A tyrosine on a strand of the phage head closure protein from Bacillota marks the site explored here, a surface where strands lie beside a helix and hydrophobic side chains mix with charged ones. A 92-residue minibinder was varied against it, each mutant being built on the best design so far, the incumbent. All structures were modelled, and all effects on binding were predicted rather than measured.

Target sequence: MWNDIAYLGHVEVVENQCGDIYDTMVYSQLVYCNKKSIRQSEFYQAQAVGLKPTLILELMLSDYDGQEYVKFNEEEYSVLRTYETSKERIELTLTKGVNHGNA

Starting binder: MIKFILNGKEVILRDLKIIIGEDITLAVGKDENGNTFVLQKERRGDEILAGVFKLDEEKQYLVQVKLSEKKKKEVLKQHEKEVKEYIKKLLQ

In silico complex, binder last:
């Protein structure tokens, strides 16, 4: 049923001893998921609003806590869309890279 | 025009852009405050999935608008009507 794993992540703000503030990515939650190809719907939706999806992961809704970042197959992604497709499942539409602004 | 209630307020979408694909139809519009919403009807096998999404322009992602099943059906009917009118104009 679940063929893949991913790590859900968030940004932590860290201050060093000199008072410098910087961001670091923490991928602390392992989830089971399925990799899915981008459908025509996601492609058209993304083009209509200027987004660039590259990957979709389906996972259990109960495993998702609103994380904005995902590490999958050693690559980092940002979440572009969440879509609860059933009572128990959610699709995360992802774009490669992190901290994307006006992509 | 497509309208629905969100958090007790009526959202009315104007300037609709209709996009038609093989298994999907989209309607993209803005409310009176300039917020962009995307409405879709998608066929996945034997199922019809309807979704409403609001664009978060700062974070560049689409937030799903959760509607009751009753309200989703109402929005879907309006979406279908808008798609029919768009197709009618294309065939003129």
């Amino acid at each position: 049923m679940w063929n893949d794993i991913a790590y859900l992540g968030h940004v932590e703000v860290v201050e060093n001893q000199c008072g410098d503030i910087y961001d670091t990515m923490v991928y602390s939650q392992l989830v089971y998921c399925n990799k899915k190809s981008i459908r025509q719907s996601e492609f058209y939706q993304a083009q209509a609003v200027g987004l660039k999806p590259t990957l979709i992961l389906e996972l259990m809704l109960s495993d998702y806590d609103g994380q904005e970042y995902v590490k999958f197959n050693e690559e980092e992604y940002s979440v572009l869309r969440t879509y609860e497709t059933s009572k128990e499942r959610i699709e995360l539409t992802l774009t490669k890279g992190v901290n994307h602004g006006n992509a | 025009m497509i309208k629905f209630i969100l958090n007790g307020k009526e959202v009315i979408l104007r300037d609709l852009k209709i996009i038609i694909g093989e298994d999907i139809t989209l309607a993209v519009g803005k409310d009176e405050n300039g917020n962009t919403f995307v409405l879709q009807k998608e066929r996945r096998g034997d199922e019809i999935l309807a979704g409403v999404f609001k664009l978060d322009e700062e974070k560049q992602y689409l937030v799903q608008v959760k509607l009751s099943e009753k309200k989703k059906k109402e929005v879907l009917k309006q979406h279908e009507k808008e798609v029919k009118e768009y197709i009618k104009k294309l065939l003129q």

At the start, binder I24, L26 and V38 lay against the target helix, around S41, Y44 and Q45. Binder L62 formed a backbone hydrogen bond with target L80, and binder F53 rested on target R81 and Y83. Salt bridges joined binder R44 to target E42 and E91, binder K59 to target E68, and binder K66 to target E84.

Introducing I24F and F53W was predicted to raise binding greatly. Where isoleucine had met only target S41, the broader phenylalanine also covered target Q40 and Y44. The tryptophan kept target R81 and Y83, reached Q45, and hydrogen-bonded to the backbone of T82, something a phenylalanine ring has no donor for. Either edit could account for the gain, which came despite binder Q40 losing its hydrogen bond to target Q45. Both were carried forward.

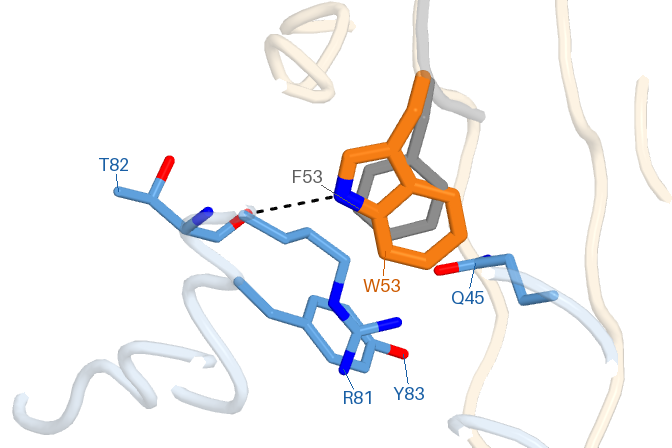
F53W beside target Q45, R81, T82 and Y83, with the old side chain gray, the new one orange and target residues blue. The close-ups each come from a single predicted structure, whose polar contacts are dashed; the text counts only contacts that most of the models share.

The T36H, Q40H and Q64K mutant looked like a far worse binder than the incumbent in the prediction. It could not be placed reliably, so its contacts were unknown. Binder T36 and Q40 had only grazed the target, whereas Q64 had lain against target Y83 and hydrogen-bonded to the E84 backbone. Disturbing that glutamine was one possible cause.

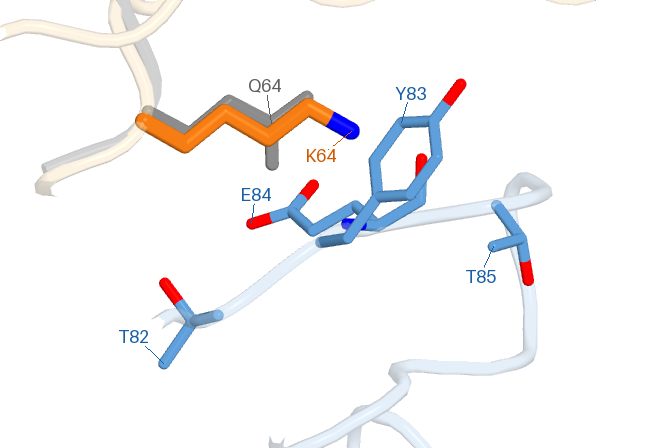
Q64K laid onto the incumbent's pose, near target T82, Y83, E84 and T85.

For the A50G, Y61N and L62A mutant, predicted binding persisted about unchanged, and the incumbent stayed. Alanine at binder position 62 gave up target Q45, V49 and L51 but kept its backbone bond to L80, just as the new glycine kept a backbone bond to target Y83. Such bonds need no particular side chain, and new hydrogen bonds from binder Q40 may have offset the lost packing.

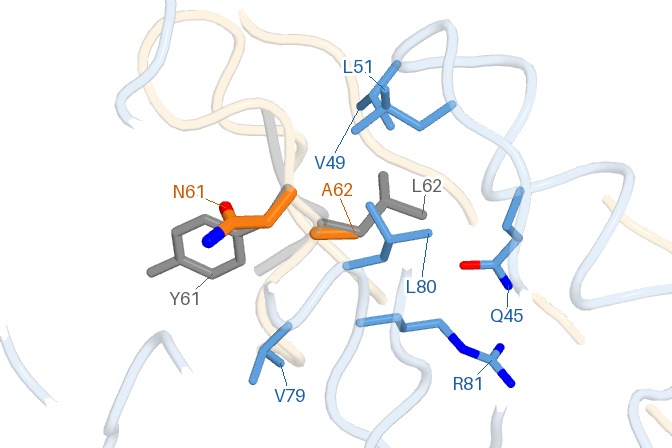
L62A and Y61N among target Q45, V49, L51, V79, L80 and R81.

Introducing E22R and E42W was expected to lower binding sharply. The binder adopted a different pose, in which its previously unengaged loop position 22 met target Y83 and formed a salt bridge with E91. Binder position 42 exchanged a hydrogen bond to target S41 for packing on R81. Attractive new contacts can therefore belong to a poorer arrangement overall.

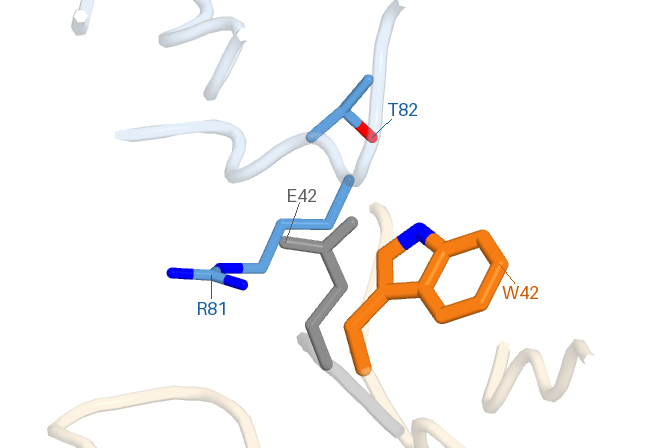
E42W near target R81 and T82, with the old binder laid onto the new pose.

The W53Q and Q64V mutant was modelled as a much worse binder, with no dependable pose. Both original residues had packed against target Y83 and hydrogen-bonded to the backbone beside it. Glutamine lacks tryptophan's flat ring and valine has no polar group, so the pair plausibly loosened the hold on that strand.

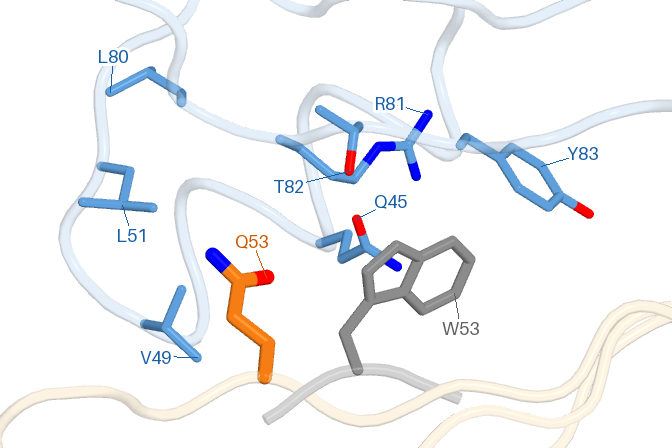
W53Q laid onto the incumbent's pose, with target residues including Q45, R81, T82 and Y83.

For the F24Y mutant, computed binding deteriorated. The ring still met target Q40 and S41 but no longer target Y44. Because only a hydroxyl had been added, the likely explanation was that this group fitted poorly and drew the ring away from its aromatic partner on the helix.

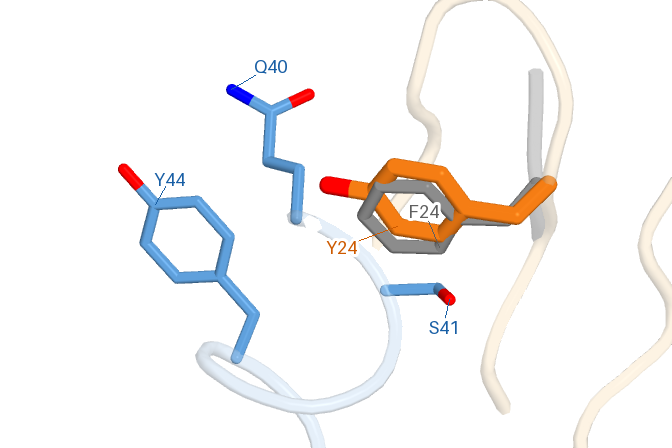
F24Y beside target Q40, S41 and Y44.

Introducing Q40Y, L62V and Q64F was predicted to lower binding severely, and left the pose uncertain. Valine has less reach than the leucine that had spanned target Q45, V49, L51 and R81, while the other two edits put bulky rings in place of flexible glutamines. Lost packing, crowding or loss of the hydrogen bond to target E84 could each have contributed.

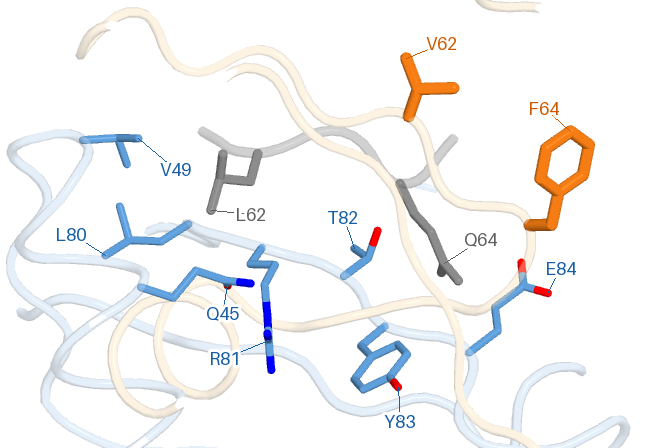
L62V and Q64F laid onto the incumbent's pose, near target Q45, V49 and L80 through E84.

The E22Y and F24Y mutant looked like a worse binder in the model. Binder position 22 made no lasting contact as either residue, and tyrosine at 24 again lost target Y44. F24Y alone had done the same, so it probably sufficed to explain the decline.

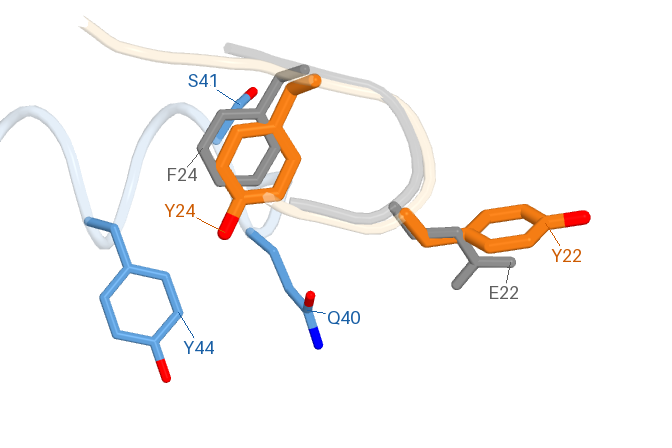
F24Y and E22Y with target Q40, S41 and Y44.

For the Y61M mutant, predicted binding improved. Tyrosine had packed on target L80 alone, while methionine lay against both V79 and L80. Next door, binder L62 lost touch with target L51 but gained a backbone hydrogen bond to T82. The flexible, nonpolar side chain may have let the two strands pair more closely. This mutant became the incumbent.

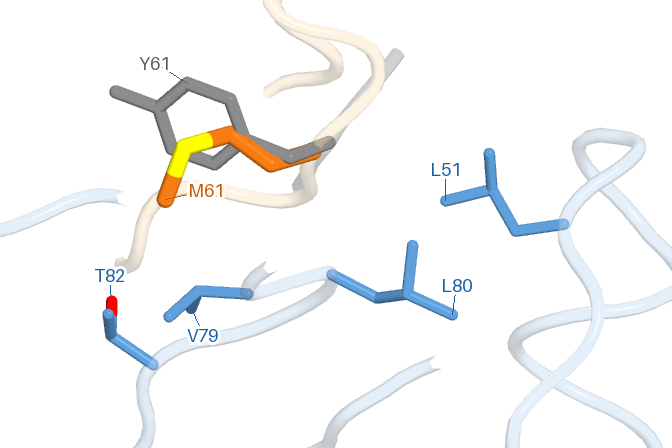
Y61M among target L51, V79, L80 and T82.

Introducing F24N, L26M and K59R was expected to lower binding. The small, polar asparagine retained only target S41, giving up target Q40 and Y44. Methionine added target A48, and arginine preserved the salt bridge to target E68. Removal of the ring seemed the likeliest cause, although the edits were not separated.

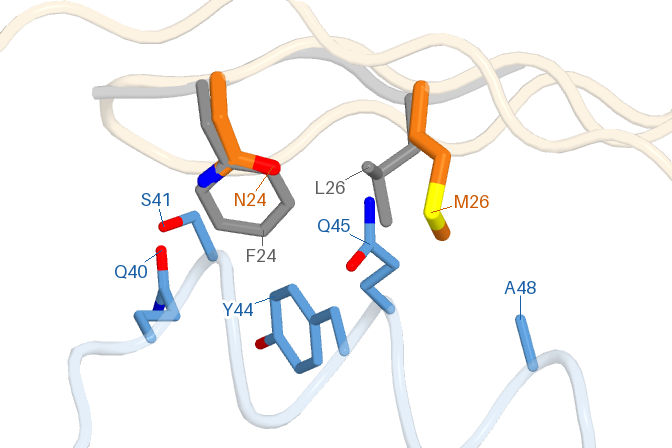
L26M and F24N along target Q40, S41, Y44, Q45 and A48.

The F24Y, A50F and M61E mutant was modelled as a worse binder than the incumbent. Tyrosine at 24 held only target S41, and position 50 merely brushed target Y83 before and after. Glutamate at 61 lost target V79 and brought a negative charge near target E68, while the backbone bond from binder L62 to target T82 disappeared. Repulsion may thus have added to the cost of F24Y.

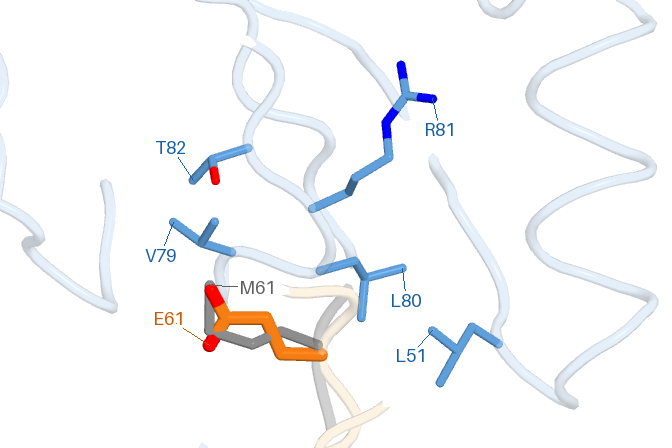
M61E near target L51, V79, L80, R81 and T82.

For the V38L, A50F and K59R mutant, computed binding improved. Leucine, one carbon longer than valine, kept target Q45 and extended to the hydrophobic V49, although binder L26 lost target Y44. The phenylalanine hardly touched target Y83, and arginine maintained the bridge to target E68. The contacts pointed to V38L without isolating it, and all three edits entered the incumbent.

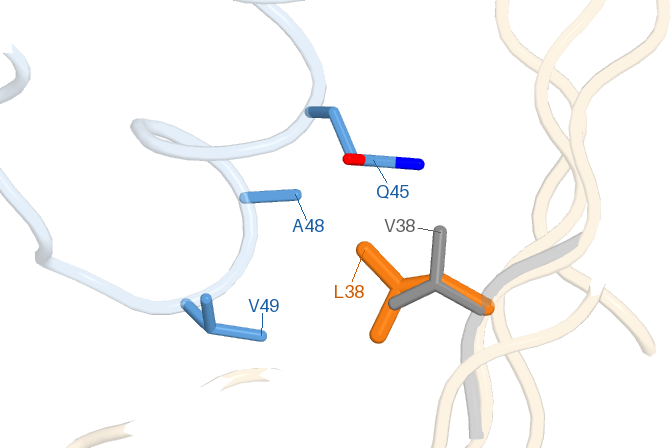
V38L beside target Q45, A48 and V49.

Introducing R44K and L49Y was predicted to lower binding greatly. Binder R44 had bridged target E42 and E91 amid the positive charges of target K36, R39 and R81, whereas lysine bridged only E91. Tyrosine at 49 just skimmed target Y83 and T85, where leucine had packed against Y83. Either loss could have mattered.

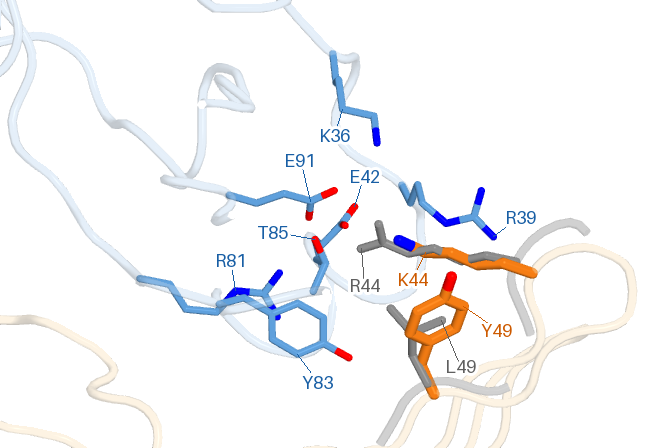
R44K and L49Y among target K36, R39, E42, R81, Y83, T85 and E91.

The E42Y and W53Y mutant looked like a far worse binder in the prediction, and no trustworthy pose emerged. Binder E42 had hydrogen-bonded to target S41, and W53 to the backbone of target T82. Tyrosine can form hydrogen bonds too, but its hydroxyl may have been misplaced for one or both roles.

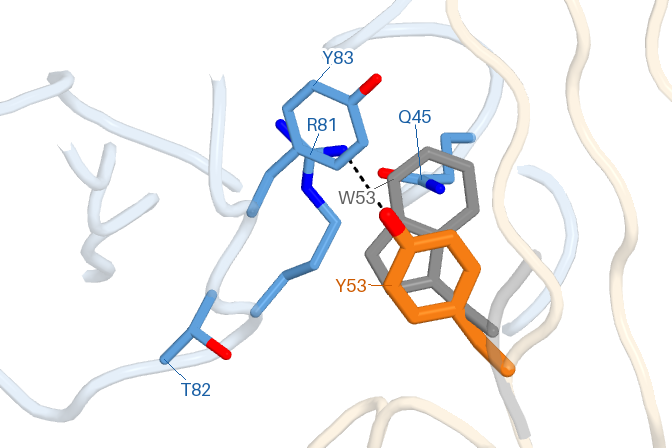
W53Y laid onto the incumbent's pose, beside target Q45, R81, T82 and Y83.

For the R59K mutant, predicted binding remained essentially unchanged, and the incumbent kept its arginine. Either residue in this binder loop formed the salt bridge with target E68. The reversal suggested that the earlier gain had come from V38L, A50F or both.

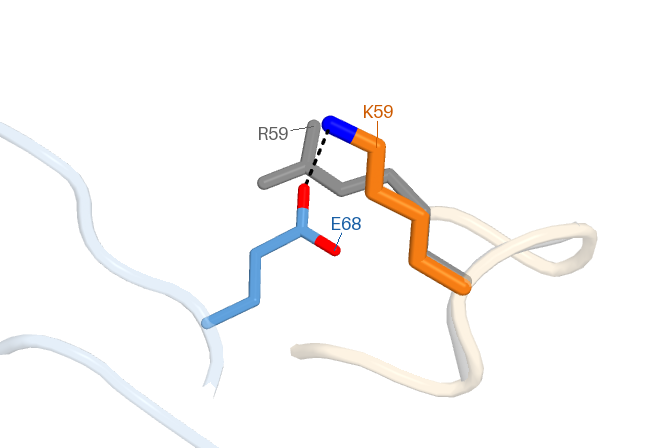
R59K beside target E68.

Introducing F24P, L49N and M61A was expected to lower binding steeply. Proline lost target Q40 but kept S41 and Y44, asparagine added a hydrogen bond to target Y83, and alanine still touched target L80. These contacts did not explain so large a drop. Proline, which lacks a backbone amide hydrogen, may have distorted its strand.

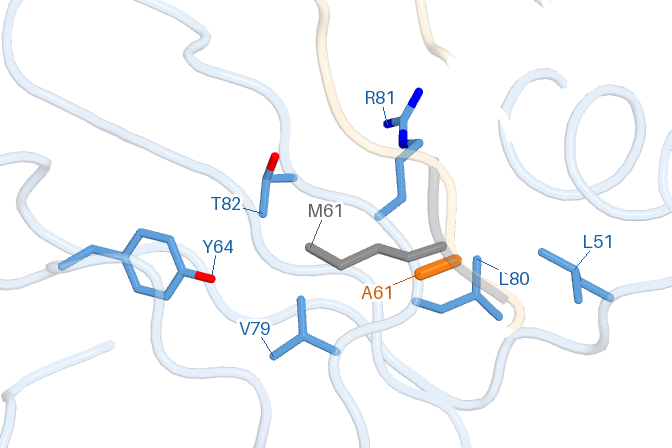
M61A near target L51, Y64 and V79 through T82.

The R44K mutant was modelled as a far worse binder than the incumbent. Lysine lost the salt bridges to target E42 and E91 and the packing on R39, yet remained near the positive target K36 and R39. With the charge unchanged, the inference was that arginine's reach and broad guanidinium group mattered. This edit could also account for the decline seen when it was paired with L49Y.

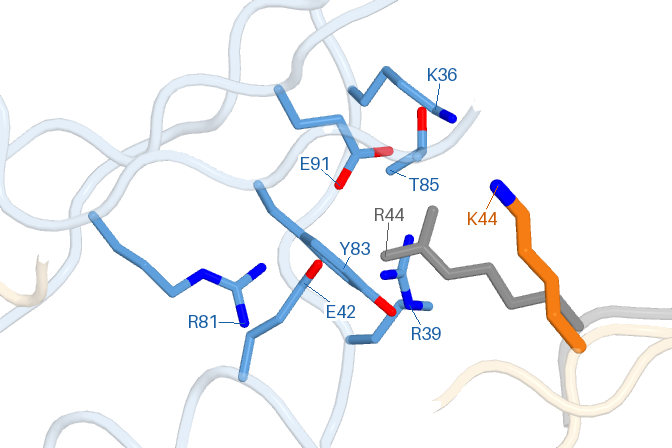
R44K among target K36, R39, E42, R81 and E91.

The best design overall carried I24F, V38L, A50F, F53W, K59R and Y61M. It was predicted to bind far better than the start, with a confidently modelled interface.

Final binder: MIKFILNGKEVILRDLKIIIGEDFTLAVGKDENGNTFLLQKERRGDEILFGVWKLDEERQMLVQVKLSEKKKKEVLKQHEKEVKEYIKKLLQ

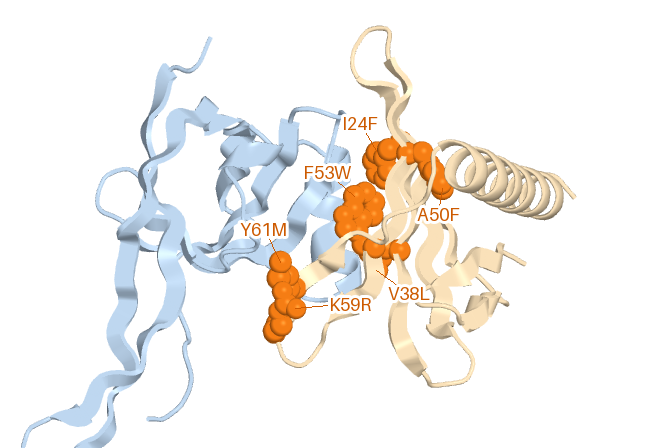
The final complex, with the target pale blue, the binder pale orange and side chains that differ from the start as orange spheres.

Along the target helix, the predictions favored nonpolar side chains with enough reach: phenylalanine at binder position 24 against target Y44, and probably leucine at 38 against target V49. Along the target strand, they favored tryptophan at binder position 53 over target R81 and Y83, and methionine at 61 beside the backbone pairing of binder L62 with target L80 and T82. The evidence for methionine came from a single edit, while that for tryptophan came only from combinations. Among the charges, binder position 44 called for arginine to span target E42 and E91, whereas 59 accepted lysine or arginine opposite target E68.

The clearest things to avoid were lysine at binder position 44 and tyrosine at 24. Mutants carrying asparagine or proline at 24, glutamate at 61, or replacements for binder E42, L49, W53 or Q64 were also predicted to bind less well, though always alongside other edits. On balance, the predictions favored preserving those polar anchors and the strand pairing, with closely fitted hydrophobic side chains around them.